Interviewer: The target is a bacterial methylated-DNA--protein-cysteine methyltransferase, with this sequence: MKKQNNQPWYFNTFATQACDVTLVGSDEGLHILHLETGEGKKDGFIIEQDWIEDNARFSDVKQQLIEYFSGSRQDFDLSTPLAPIGTPFQQSVWHALNQIQTGSTCRYMDIANQIHNPKAVRAVGAAIGKNPIPVIIPCHRVVGANGSLTGFAHGIPMKQTLLNLEGVSF

The starting design is a 78-residue minibinder: QPKSLEDLSEDERDELEDVVDDHVAEQSKANKEARPKSAEEFARRIAEREDNPRYYRLALSLLPKLGYDDAFFAELAQ

Where do they meet?

Designer: At a site including the target's helical residues F89, Q90, R122, A123, A126 and K130, and loop residues T87, N117 and K119. The binder's first helix runs across it, with D18 and D21 forming salt bridges to target K130 and R122. Farther along the binder, L66 and Y68 rest against R122, and L76 against K119. All structures and effects of sequence changes here are computed, not measured. Each mutant is compared with the reference, the best design so far.

Interviewer: Is D11R with D21E bad news for binding?

Designer: No, it's predicted to be good news, and this becomes the reference. Binder position 11 makes no steady contact either way. In helix 1, D21 pairs with target R122 and touches A123, whereas the longer E21 lies against A126. Binder E17 gains a salt bridge to K130, while L66 leaves R122. Glutamate may fit better here, but neither change is tested alone.

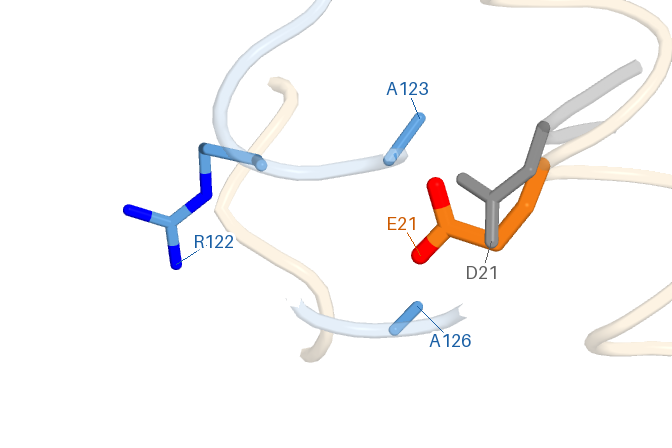
D21E beside target R122, A123 and A126, with the old side chain gray, the new one orange and the target's residues blue. In every panel, a dashed line is a polar contact in that particular model; a bond that most other predictions lack is treated as absent in the text.

Interviewer: If we introduce D22E, should we expect improvement?

Designer: Yes, improvement is expected, and we keep it. In helix 1, D22 touches and hydrogen-bonds to target T87. E22 keeps that bond, adds one to the backbone of F89 and nestles against that residue. The extra methylene probably supplies the necessary reach.

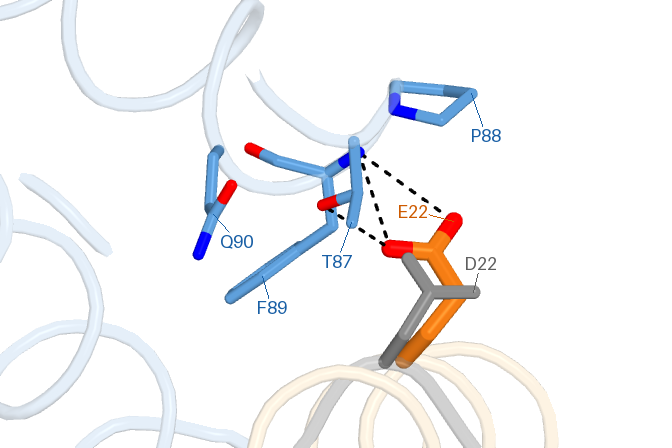
D22E beside target T87, P88, F89 and Q90.

Interviewer: Would R11I, Y68W and L76P together hurt the binder's grip?

Designer: Yes, predicted binding weakens greatly. The binder's loop residue Y68 lies against target R122 and hydrogen-bonds to the backbone of A123; tryptophan, bulkier and lacking the hydroxyl, holds neither contact. P76 loses K119, and proline may disturb helix 4. R11 sits by target K2 in the reference, while I11 only grazes it. Any of these could contribute.

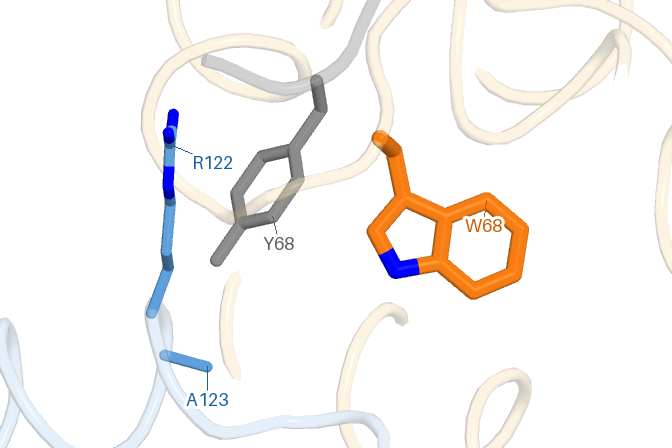
Y68W beside target R122 and A123.

Interviewer: What is the net effect of R11E with K29S?

Designer: A large predicted loss, with no reliable placement of the binder. Glutamate at 11 removes a like-charge pairing with target K2, which sounds helpful, but serine at 29 removes the long side chain resting on target N117. That may cost helix 1 some support, though the effects can't be separated.

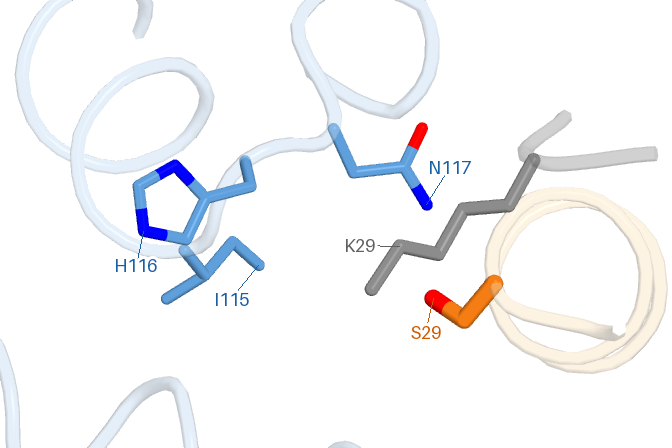
K29S beside target I115, H116 and N117.

Interviewer: Would a mutant with E21K and Y68H lose grip?

Designer: Yes, its predicted grip loosens sharply, and its position is uncertain. In the reference, E21 lies against target A123 and A126. Lysine brings positive charge near R122 and K130, while histidine probably can't reproduce Y68's bond to the A123 backbone.

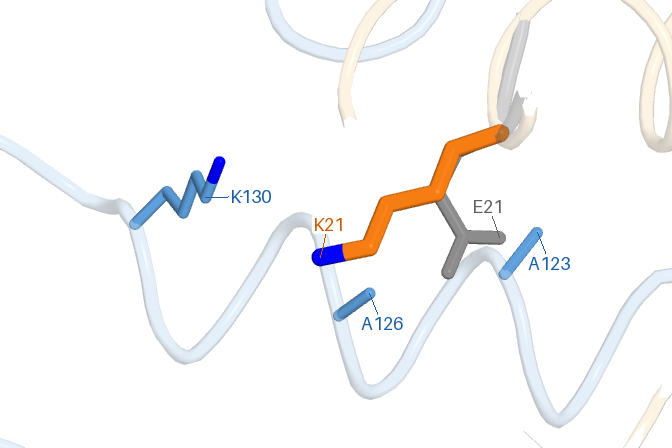
E21K laid onto the reference's pose, beside target A123, A126 and K130.

Interviewer: Is E21R with L76V bad news?

Designer: Yes, very bad news in the prediction, which finds no convincing arrangement. Arginine puts a bulky positive group where glutamate meets the target's two alanines. Valine is shorter than leucine and less suited to a helix, so it may also lose target K119.

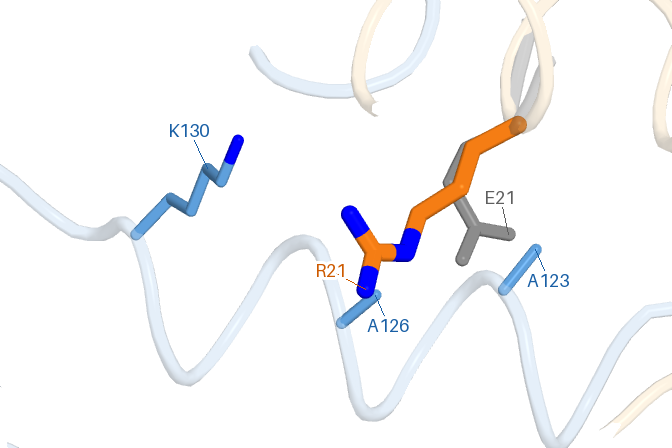
E21R laid onto the reference's pose, beside target A123, A126 and K130.

Interviewer: Should we expect improvement from R11E, S28R and K29D?

Designer: No, expect a steep decline, with no dependable pose. Binder S28 sits against target K119, where arginine could bring crowding and repulsion. Aspartate shortens the side chain that meets N117. Both mutants combining R11E with a shorter residue at 29 fare badly, so those suspects remain entangled.

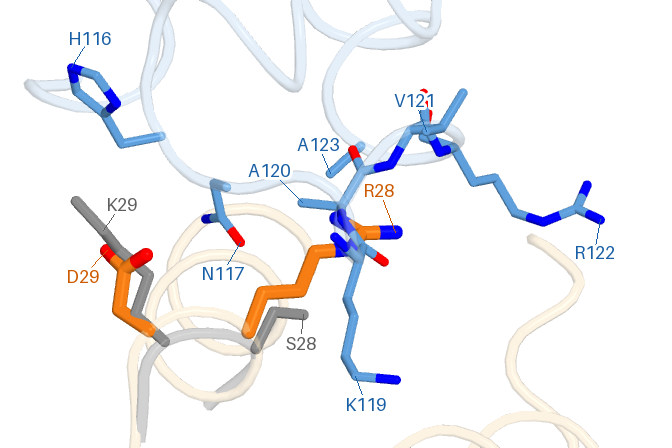
S28R and K29D laid onto the reference's pose, near target N117, K119, A120 and R122.

Interviewer: Would E21D, K29S and R54S hurt the grip?

Designer: Yes, predicted binding is much weaker. D21 regains its salt bridge with target R122 but gives up A126. Binder E17 switches from K130 to R122, and D18 loses a hydrogen bond to Q90. S29 hydrogen-bonds to N117 in place of lysine's packing, and position 54, in helix 3, has no steady contact either way. Salt bridges to R122 apparently don't make up for the rest.

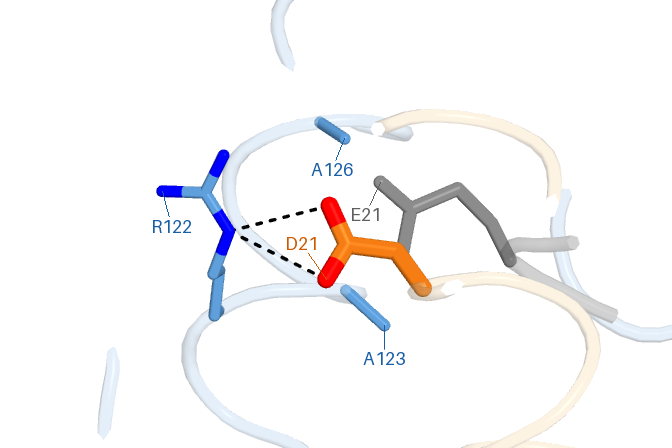
E21D beside target R122, A123 and A126.

Interviewer: What is the net effect of E21R with R35A?

Designer: A large loss in predicted binding, with the binder's placement unresolved. Alanine removes the contact between the binder's loop residue R35 and target K119, along with their like-charge pairing. Any relief from repulsion doesn't rescue this mutant. Positive charge at 21 is again a plausible culprit.

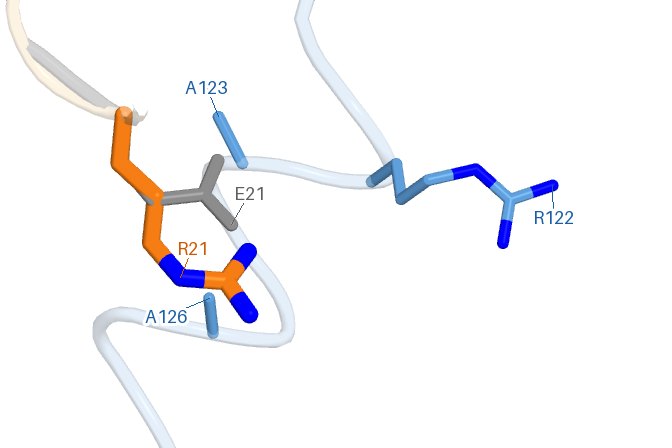
E21R laid onto the reference's pose, beside target R122, A123 and A126.

Interviewer: Would E21D with E22L lose grip?

Designer: Yes, the modelled grip is far looser, and no trustworthy pose emerges. Leucine might seem suited to target F89, but its side chain cannot make E22's hydrogen bonds to T87 and the F89 backbone. Shortening E21 probably sacrifices the A126 contact too.

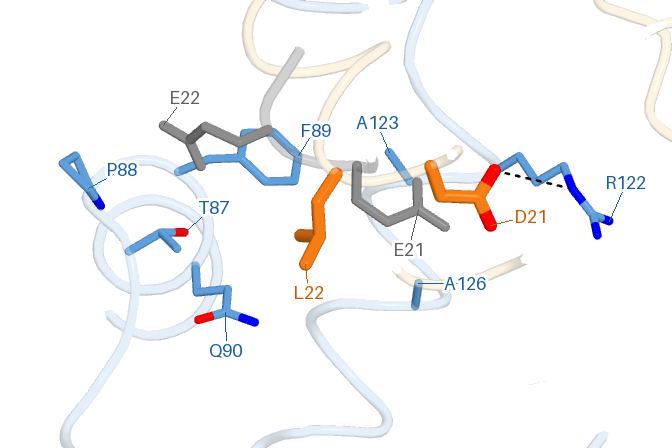
E21D and E22L near target T87, F89, Q90, R122, A123 and A126.

Interviewer: Is A74E bad news?

Designer: No, it's predicted to be neither good nor bad, so the reference stands. Neither side chain at this helix 4 position steadily touches the target. Negative charge away from the interface seems to offer little.

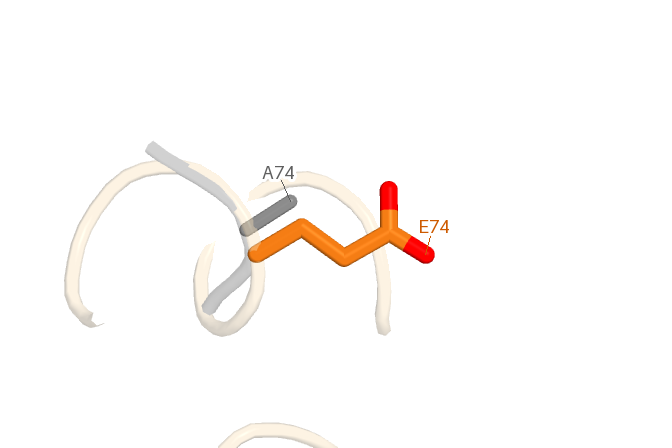
A74E, with no target residue close enough to be drawn.

Interviewer: If we introduce S9T and S28A, should the binder improve?

Designer: Yes, improvement is expected, and both carry forward. Binder position 9 is in a loop without steady target contact, and A28 rests against target K119 just as serine does. The contacts don't explain the gain, though alanine's preference for helices might steady helix 1.

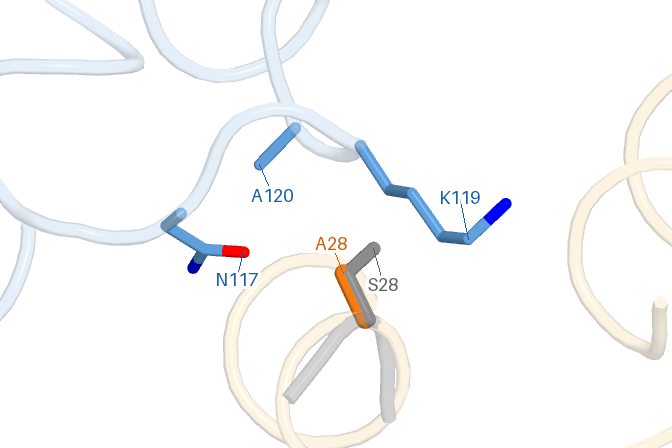
S28A beside target N117, K119 and A120.

Interviewer: Would Q27E with L76F hurt the grip?

Designer: No, it should improve the predicted grip, making this the reference. Position 27 in helix 1 has no steady contact before or after. F76 keeps leucine's contact with target K119, and hydrogen bonds involving backbone appear between binder E75 and K119, and between binder L66 and R122. The ring may seat helix 4 better against lysine's hydrocarbon stretch, although E27 could also help with this positively charged site.

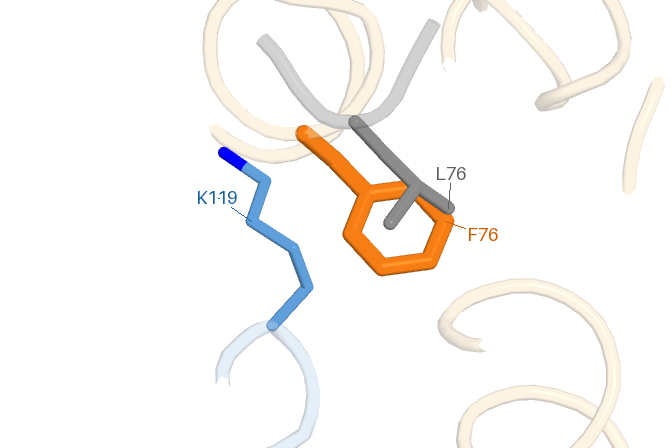
L76F beside target K119.

Interviewer: What is the net effect of D7E, H23F and A74E?

Designer: A large predicted loss. None of these binder positions steadily touches the target, before or after, so contacts offer no explanation. A74E alone is neutral in an earlier reference, which casts some suspicion on D7E in a loop, H23F in helix 1, or the combination.

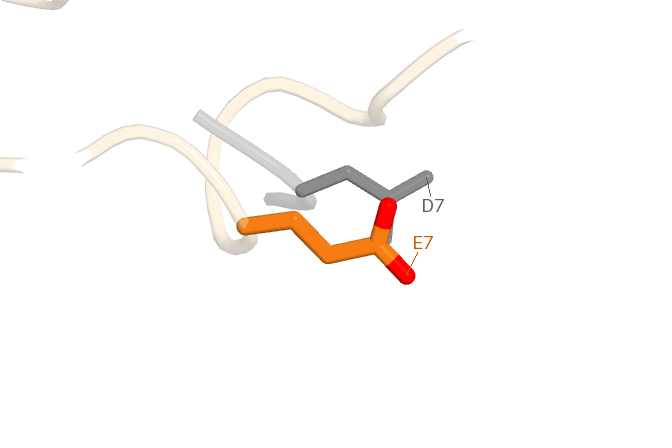
D7E, with no target residue close enough to be drawn.

Interviewer: Would D51G, R54S and F72Y together lose grip?

Designer: No, the predicted grip tightens, and all three are kept. In helix 4, F72 only brushes target R122, whereas Y72 settles against it; binder E22 also gains packing against T87. Tyrosine's ring and hydroxyl may suit arginine well. G51, in a loop, and S54 make no steady target contact, like the residues they replace, but could act indirectly. R54S also appears in an earlier losing mutant, so it evidently isn't harmful in every setting.

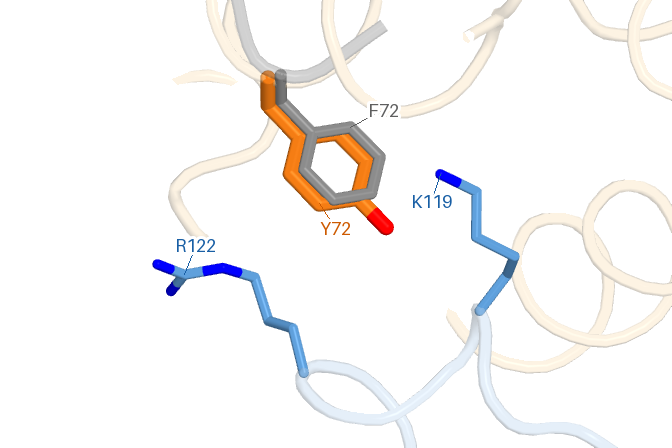
F72Y beside target K119 and R122.

Interviewer: Is the combination of A39R, L66R and F76L bad news?

Designer: Yes, it's predicted to be much worse, with no clear docking position. L66, in helix 3, has a backbone hydrogen bond with target R122, and arginine there would bring like charges together. F76L removes the ring beside K119, though earlier references tolerate leucine. A39R adds positive charge in helix 2, at a position without steady contact in the reference. L66R is a reasonable suspect, but isn't isolated.

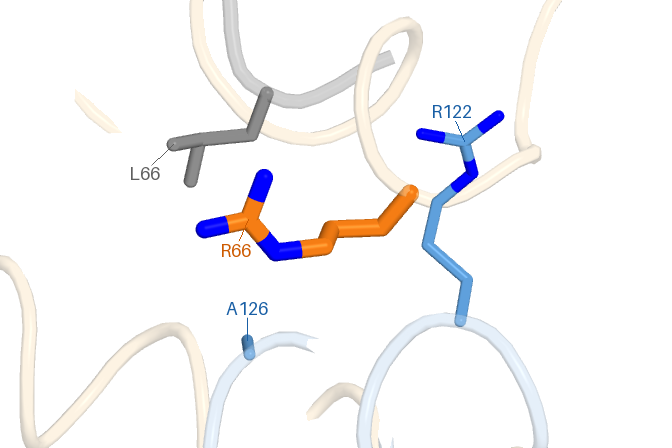
L66R laid onto the reference's pose, beside target R122 and A126.

Interviewer: Which design comes out best overall?

Designer: The one combining S9T, D11R, D21E, D22E, Q27E, S28A, D51G, R54S, F72Y and L76F. Its predicted binding is far better than the start's, and its interface is modelled with confidence.

Its sequence is: QPKSLEDLTERERDELEDVVEEHVAEEAKANKEARPKSAEEFARRIAEREGNPSYYRLALSLLPKLGYDDAYFAEFAQ

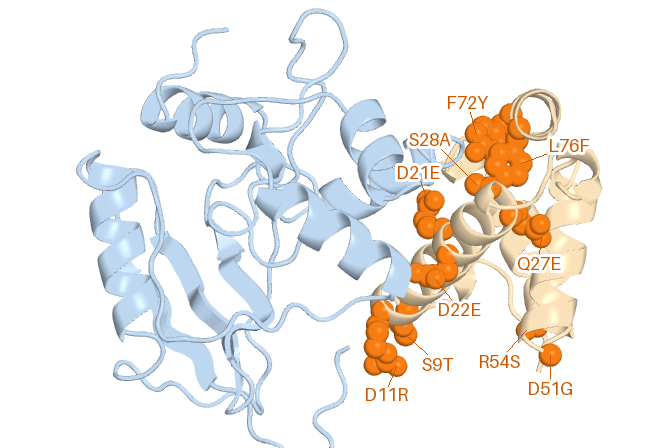
The whole final complex, with the target pale blue, the binder pale orange and side chains that differ from the start as orange spheres.

Interviewer: What does this target want from a binder?

Designer: The predictions favor an acidic face on helix 1. Binder E17 and D18 pair with target K130, D18 hydrogen-bonds to Q90, and E21 lies against A126. E22 reaches T87 and the F89 backbone, and glutamate over aspartate there is the only gain traced to a single change. Farther along, they favor small A25 against F89, small A28 against K119 and A120, and long K29 against N117.

They also favor aromatic side chains against the target's long basic ones: Y68 and Y72 on R122, and F76 on K119. Y68 adds a hydrogen bond to the A123 backbone, while L66 and E75 contribute bonds involving backbone.

They argue against positive charge at binder positions 21, 28 and 66, shortening E21 or K29, replacing Y68, leucine at 22 and proline at 76. Each of those warnings comes from mutants with several changes, so the individual blame remains an inference.